Researcher: The target is a bacterial HTH cro/C1-type domain-containing protein: MVKPTRVTNDIRTLRFRHGEMTQAELAQRLGVTRQTVIAIEQGRYSPSLEMAFQIARVFGVPLDEVFQYPHEEVSAS

The starting nanobody, numbered sequentially along its chain, is: QVKLEESGGGLVQAGGSLRLSCAASGSTSIIRTMGWFRQAPGKEREFVADIRRSRGSTYYADSVKGRFTIYRDNYKNTVYLQMNSLKPEDTAVYYCNAITPNSASEYWGQGTQVTVSS

Predicted starting complex, target first:
């Protein structure tokens, strides 16, 4: 599948739940740059499937609690 | 955009109860999660509880599990925090928070003071 530009995420909520984990701390746990975490969180960059599961493991939640594909409701059409 | 207004804070004896309310107004359809944080003087803000707007699933900080309950009103975009068995260490300003998908925006209320006397 090509770029998942419509994928949303709850990473900021999850970081808040986990002691207000910083983007830098998450990046360290994932072995990526802080800028990569920022881009993922803002929806500008879609991680690989493996990275998505690694993020879910950091927070101890199922993948679909981290990343979601929205229902096909075309807003403002 | 979104405006959050907290209410329900006050002074209460240890062991007592309070219920906080947070009413969201404006473009509330974009809100995914609402929750509560608190900040005591000289300390960093800490997470208390949150609730997913659409499904109602909840999550609590360990320090409040079993004592606090977060819940929502189906139509008014209002969340409540029922705080039971209050302790002096629960004394803080409690802030309501709302988060949109992808953390594109986050909104904060002005805060409401909760003081628990020993």

How does it sit?

Modeller: It has no reliably predicted placement. All structures and binding effects here are computed, not measured, and may be mistaken. Each variant is compared with the template, the best design so far.

Researcher: What does D50F do in the nanobody's CDR2?

Modeller: The variant ranks worse. An aromatic ring replaces an acid, but neither version settles on the target, so no contacts explain the difference.

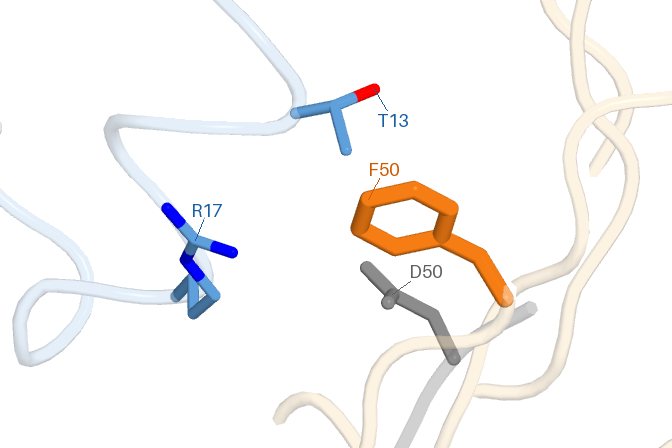
D50F near target Thr13 and Arg17, with old side chains gray, new ones orange and target residues blue. Here and below, any dashes link polar atoms that lie close in one sampled model; a bond that most other predictions lack is treated as absent in the text.

Researcher: And I99M, in CDR3?

Modeller: It ranks better and becomes the template. A definite pose emerges, with Met99 against the target's Arg12, Thr13 and Phe16. Flexible, unbranched methionine probably fits this patch more easily than isoleucine.

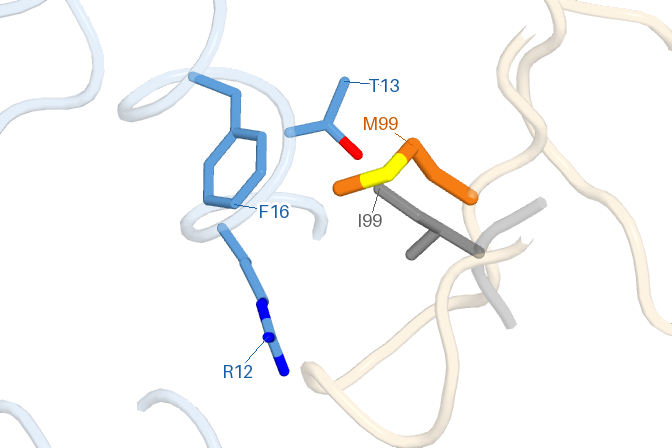
I99M beside target Arg12, Thr13 and Phe16.

Researcher: What about D50N and Y59F in CDR2, with S103T in CDR3?

Modeller: The modelled interaction gets much weaker, and the pose becomes uncertain. In the template, Asp50 forms a salt bridge with target Arg17, while Tyr59 and Ser103 hydrogen-bond to target Glu65 and Glu41, respectively. Losing a charge, losing a hydroxyl or adding bulk could each contribute.

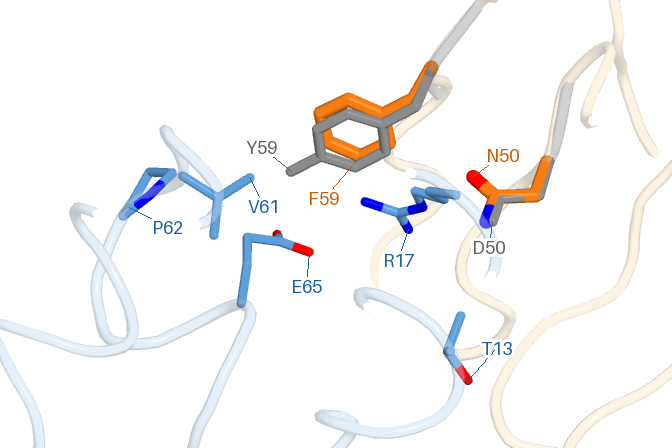
Y59F and D50N overlaid on the template's pose, near target Arg17 and Glu65.

Researcher: Take R52K in CDR2, with M99N and N102R in CDR3.

Modeller: This ranks far worse, without a dependable placement. The template's Arg52 pairs with target Asp10 and Glu65, and its Asn102 hydrogen-bonds to target Asn9, backbone included. Long arginine may disrupt that close fit, and polar Asn99 may pack poorly.

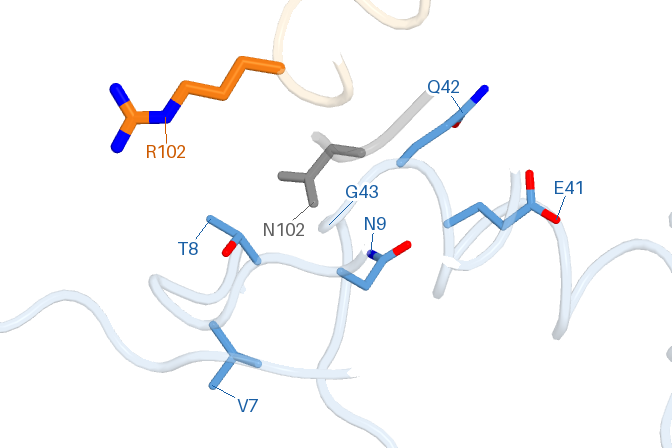
N102R overlaid on the template's pose, near target Thr8 and Asn9.

Researcher: How does D50N fare with S57T, also in CDR2?

Modeller: The pair ranks worse. Neutral Asn50 only grazes target Thr13 and Arg17, while Thr57 brushes target Glu65 as serine does. The missing salt bridge is the likelier cause.

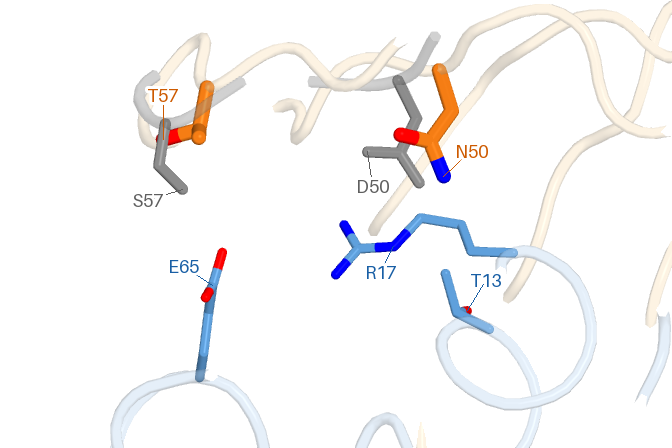
D50N and S57T near target Thr13, Arg17 and Glu65.

Researcher: Suppose we combine R52N and S54R in CDR2 with M99I.

Modeller: The modelled interaction weakens. Asn52 gives up arginine's salt bridges, position 54 still makes no lasting contact, and Ile99 keeps only target Phe16. The binder's Tyr59 and Ser103 also lose hydrogen bonds, so blame may be shared.

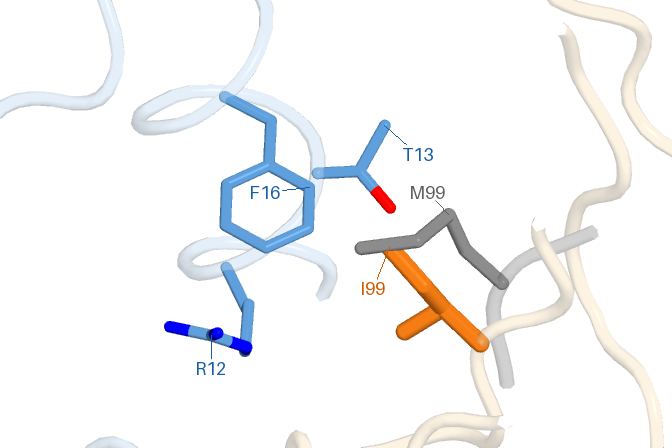
M99I beside target Arg12, Thr13 and Phe16.

Researcher: And just S54R with M99I?

Modeller: That ranks worse too. Arg54 now hydrogen-bonds to the backbone of target Glu73, but Ile99 misses target Thr13, as does the binder's Thr33. Bonds to target Glu65 and Glu41 also go. The new contact apparently cannot compensate.

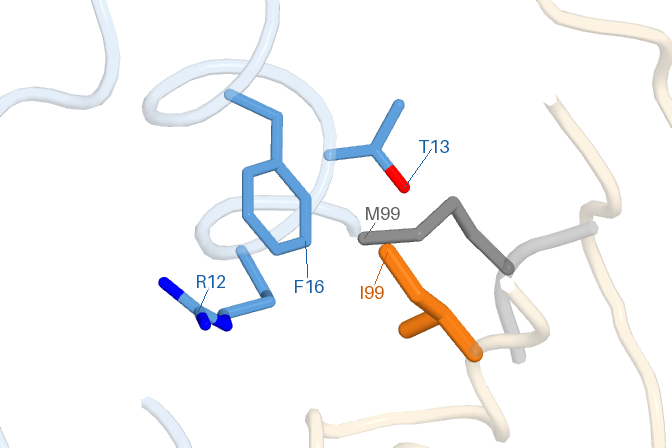
M99I, from the variant with S54R, near target Arg12, Thr13 and Phe16.

Researcher: What happens with M99L alone?

Modeller: It ranks worse. Leucine touches the same target residues as methionine, but the binder's Tyr59 and Ser103 each lose a hydrogen bond, and its Glu106 leaves target Phe16. Branching may shift the surrounding fit, suggesting that shape matters alongside hydrophobicity.

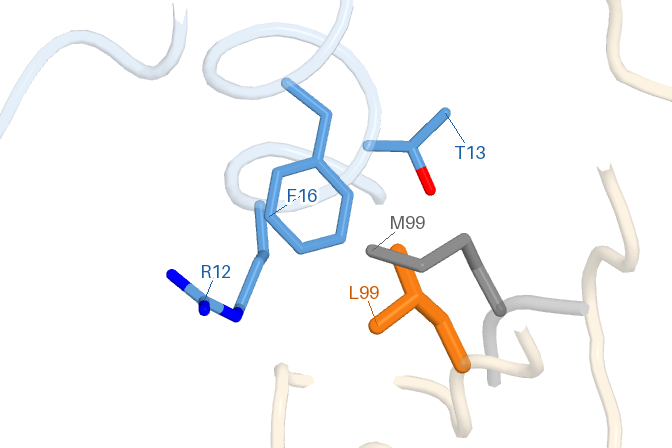
M99L beside target Arg12, Thr13 and Phe16.

Researcher: How about D50N and S57D, with E106D in CDR3?

Modeller: The modelled interaction becomes far weaker, with no clear pose. The template's Glu106 bridges to target Arg12 and rests on Phe16. Shortening it accompanies two plausible problems: Asn50 lacks the charge for target Arg17, and Asp57 could repel target Glu65.

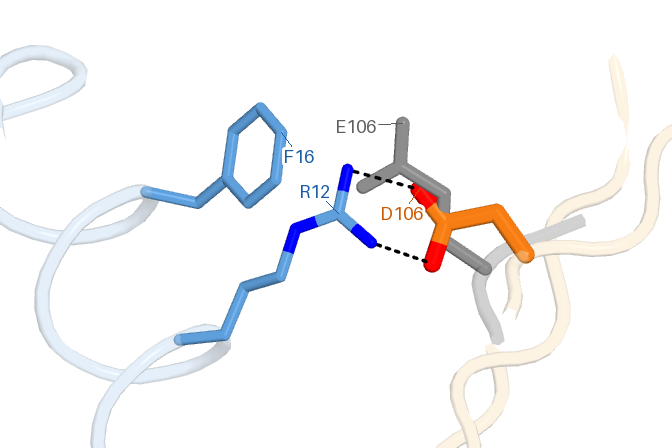
E106D near target Arg12 and Phe16.

Researcher: And E106D with T33Y, in CDR1?

Modeller: This variant ranks better, and both swaps carry forward. Tyr33 covers target Asp10 as well as threonine's partner, Thr13. Asp106 keeps the bridge to target Arg12 but leaves Phe16, and the binder's Tyr59 and Ser103 each shed a hydrogen bond. The ring's broader packing may outweigh those losses, though neither swap appears alone.

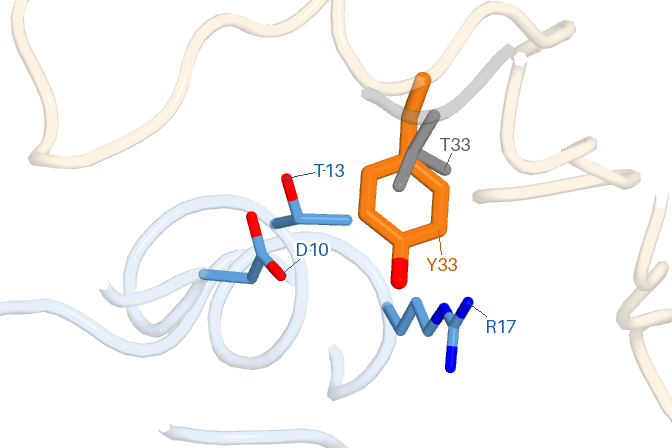
T33Y near target Asp10, Thr13 and Arg17.

Researcher: What does M99E do?

Modeller: The ranking falls sharply, and the placement turns unreliable. Met99 lies against target Thr13 and Phe16 in this template. Glutamate has similar length, but burying its charge there is probably costly.

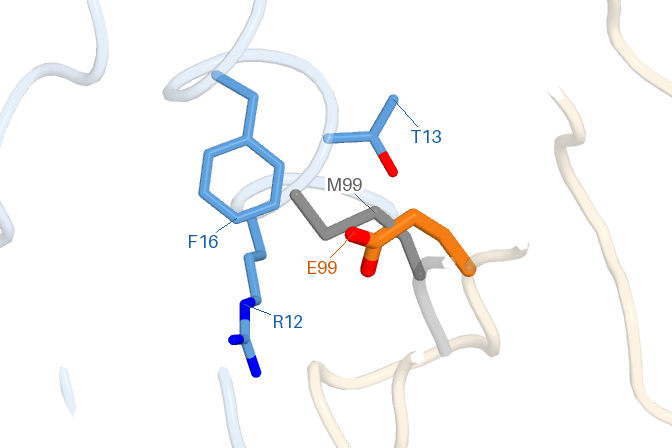
M99E near target Arg12, Thr13 and Phe16.

Researcher: Consider R32Y in CDR1, with D50Y and S103K.

Modeller: Together they rank much worse, leaving no trustworthy pose. The template's Arg32 forms a salt bridge with target Asp10 and hydrogen bonds with Thr8 and Gln68. Tyrosines cannot supply the charges at 32 or 50, and Lys103 may repel target Arg12.

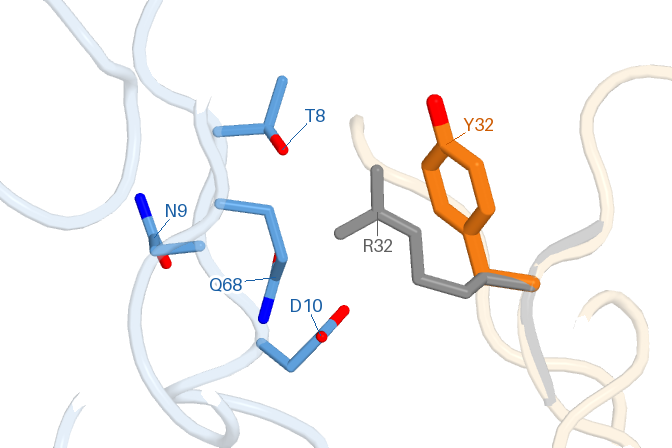
R32Y overlaid on the template's pose, near target Thr8, Asp10 and Gln68.

Researcher: What about R32L with S103A?

Modeller: The modelled interaction is far weaker, and the pose unresolved. Leucine cannot reproduce Arg32's polar network, and alanine lacks Ser103's hydroxyl for target Glu41. The effects cannot be separated, though arginine has more contacts to lose.

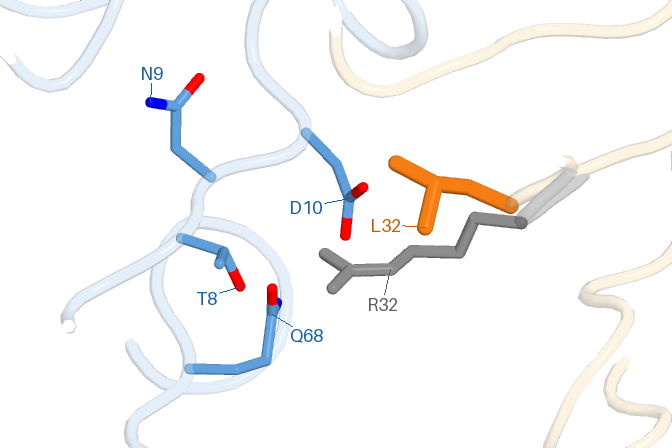
R32L overlaid on the template's pose, near target Thr8, Asp10 and Gln68.

Researcher: And Y59F by itself?

Modeller: It ranks about the same, so Tyr59 stays. Both rings rest on target Arg17. In this template tyrosine already lacks its bond to target Glu65, which may make the hydroxyl dispensable.

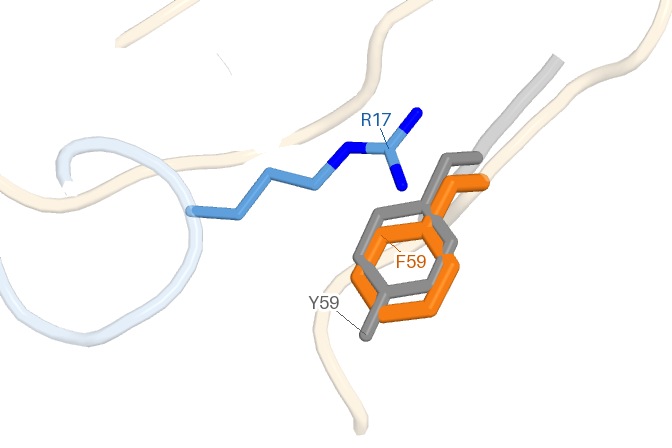
Y59F beside target Arg17.

Researcher: How do R32Y and D50E fare with P101G, in CDR3?

Modeller: They rank far worse, with no settled placement. Arg32's charge is gone, and Glu50 stays acidic but may reach too far for target Arg17. Pro101 only skims target Thr8, Asn9 and Asp10, yet glycine could loosen the binder's loop.

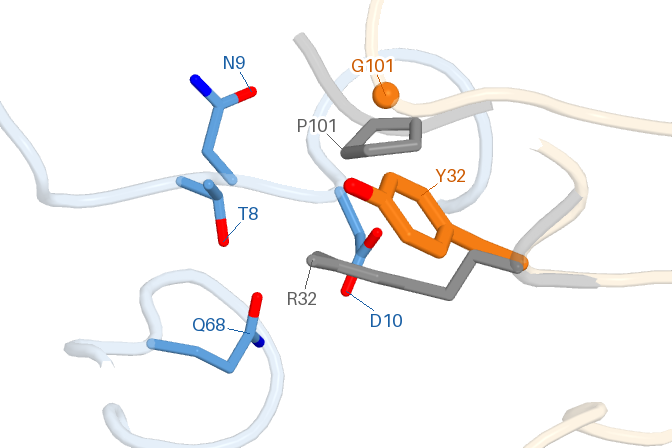
R32Y and P101G overlaid on the template's pose, near target Thr8, Asn9 and Asp10.

Researcher: Suppose we pair D50R with M99Y.

Modeller: The modelled interaction weakens greatly, and no convincing pose remains. Arg50 would face target Arg17 with a like charge, replacing a salt bridge. Tyr99 may also be too bulky for methionine's place against target Thr13 and Phe16.

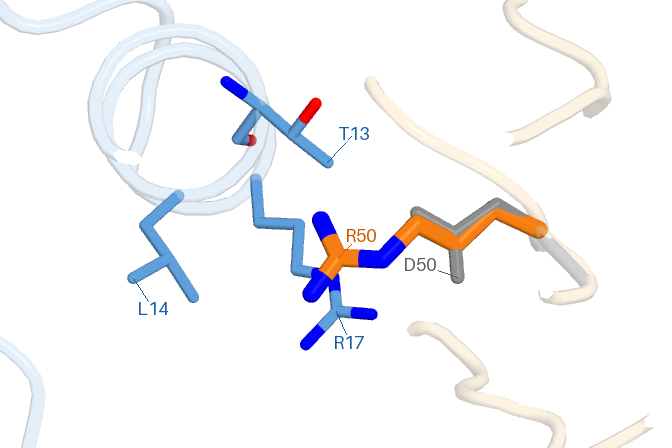
D50R overlaid on the template's pose, near target Thr13 and Arg17.

Researcher: What of Y33F, N102R and S103N?

Modeller: That combination ranks much worse, its placement uncertain. Phe33 keeps a ring, so I suspect CDR3 more: Arg102 may break asparagine's bonds to target Asn9, and Asn103 may crowd target Arg12 and Glu41.

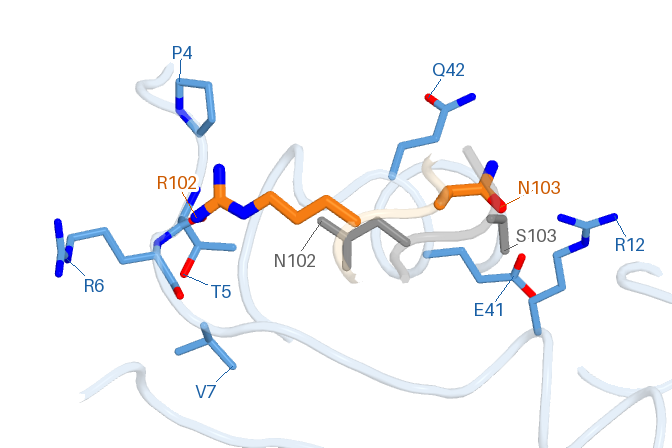
N102R and S103N near target Arg12, Glu41 and Gln42.

Researcher: And I30S in CDR1, with S54G and Y59H?

Modeller: The modelled interaction gets stronger, making this the template. His59 retains tyrosine's packing on target Arg17 and adds hydrogen bonds to Arg17 and Glu65, plausibly because its ring can both donate and accept them. Binder positions 30 and 54 make no lasting contact before or after, but could contribute indirectly.

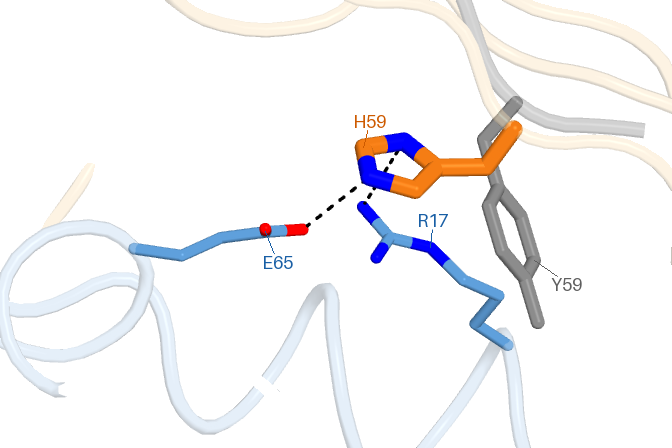
Y59H beside target Arg17 and Glu65.

Researcher: What about T100S, S103G and S105G, all in CDR3?

Modeller: The variant ranks better, and these swaps are kept. Gly103 gives up serine's bond to target Glu41 and only brushes Arg12, while positions 100 and 105 still have no steady partner. However, Met99 and Asp106 gain packing on target Arg12, and Asn102 trades target Thr8 for Gln42. Smaller residues may let the loop settle differently.

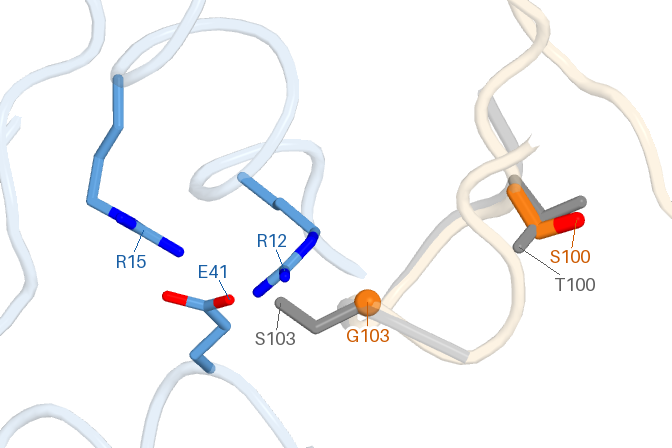
S103G and T100S near target Arg12, Arg15 and Glu41.

Researcher: Which design comes out best overall?

Modeller: That last variant ranks far better than the start and has a confidently predicted interface: QVKLEESGGGLVQAGGSLRLSCAASGSTSSIRYMGWFRQAPGKEREFVADIRRGRGSTHYADSVKGRFTIYRDNYKNTVYLQMNSLKPEDTAVYYCNAMSPNGAGDYWGQGTQVTVSS

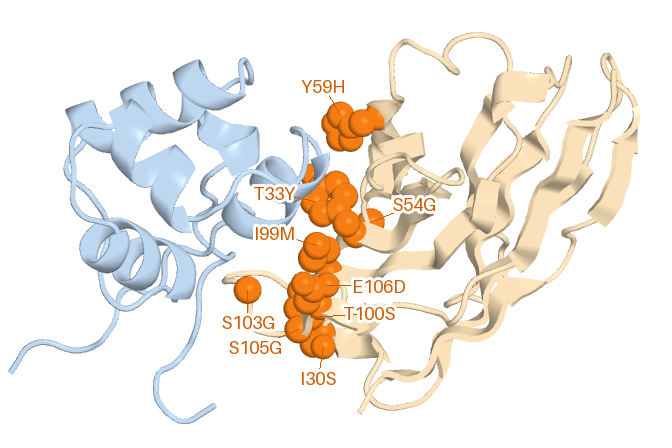
The final complex, with the target pale blue, the binder pale orange and side chains differing from the start as orange spheres.

Researcher: What does this target want from a binder?

Modeller: The predictions favor hydrophobic packing surrounded by matched charges. Flexible Met99 covers the target's helical Arg12, Thr13 and Phe16, with the binder's framework Phe37 and Trp108 also against Phe16. Tyr33 lays a ring over target Asp10 and Thr13, and framework Phe47 rests on target Arg17.

Acids at binder positions 50 and 106 meet target Arg17 and Arg12, while the binder's Arg32 and Arg45 meet target Asp10 and Glu20. Hydrogen bonds come from the binder's Asn102 to target Asn9, and from its His59 to target Arg17 and Glu65.

The predictions argue against branching or charge at binder position 99. They also discourage replacing Arg32, Asp50 or Asn102, or enlarging residue 103, although that evidence comes mostly from combined swaps.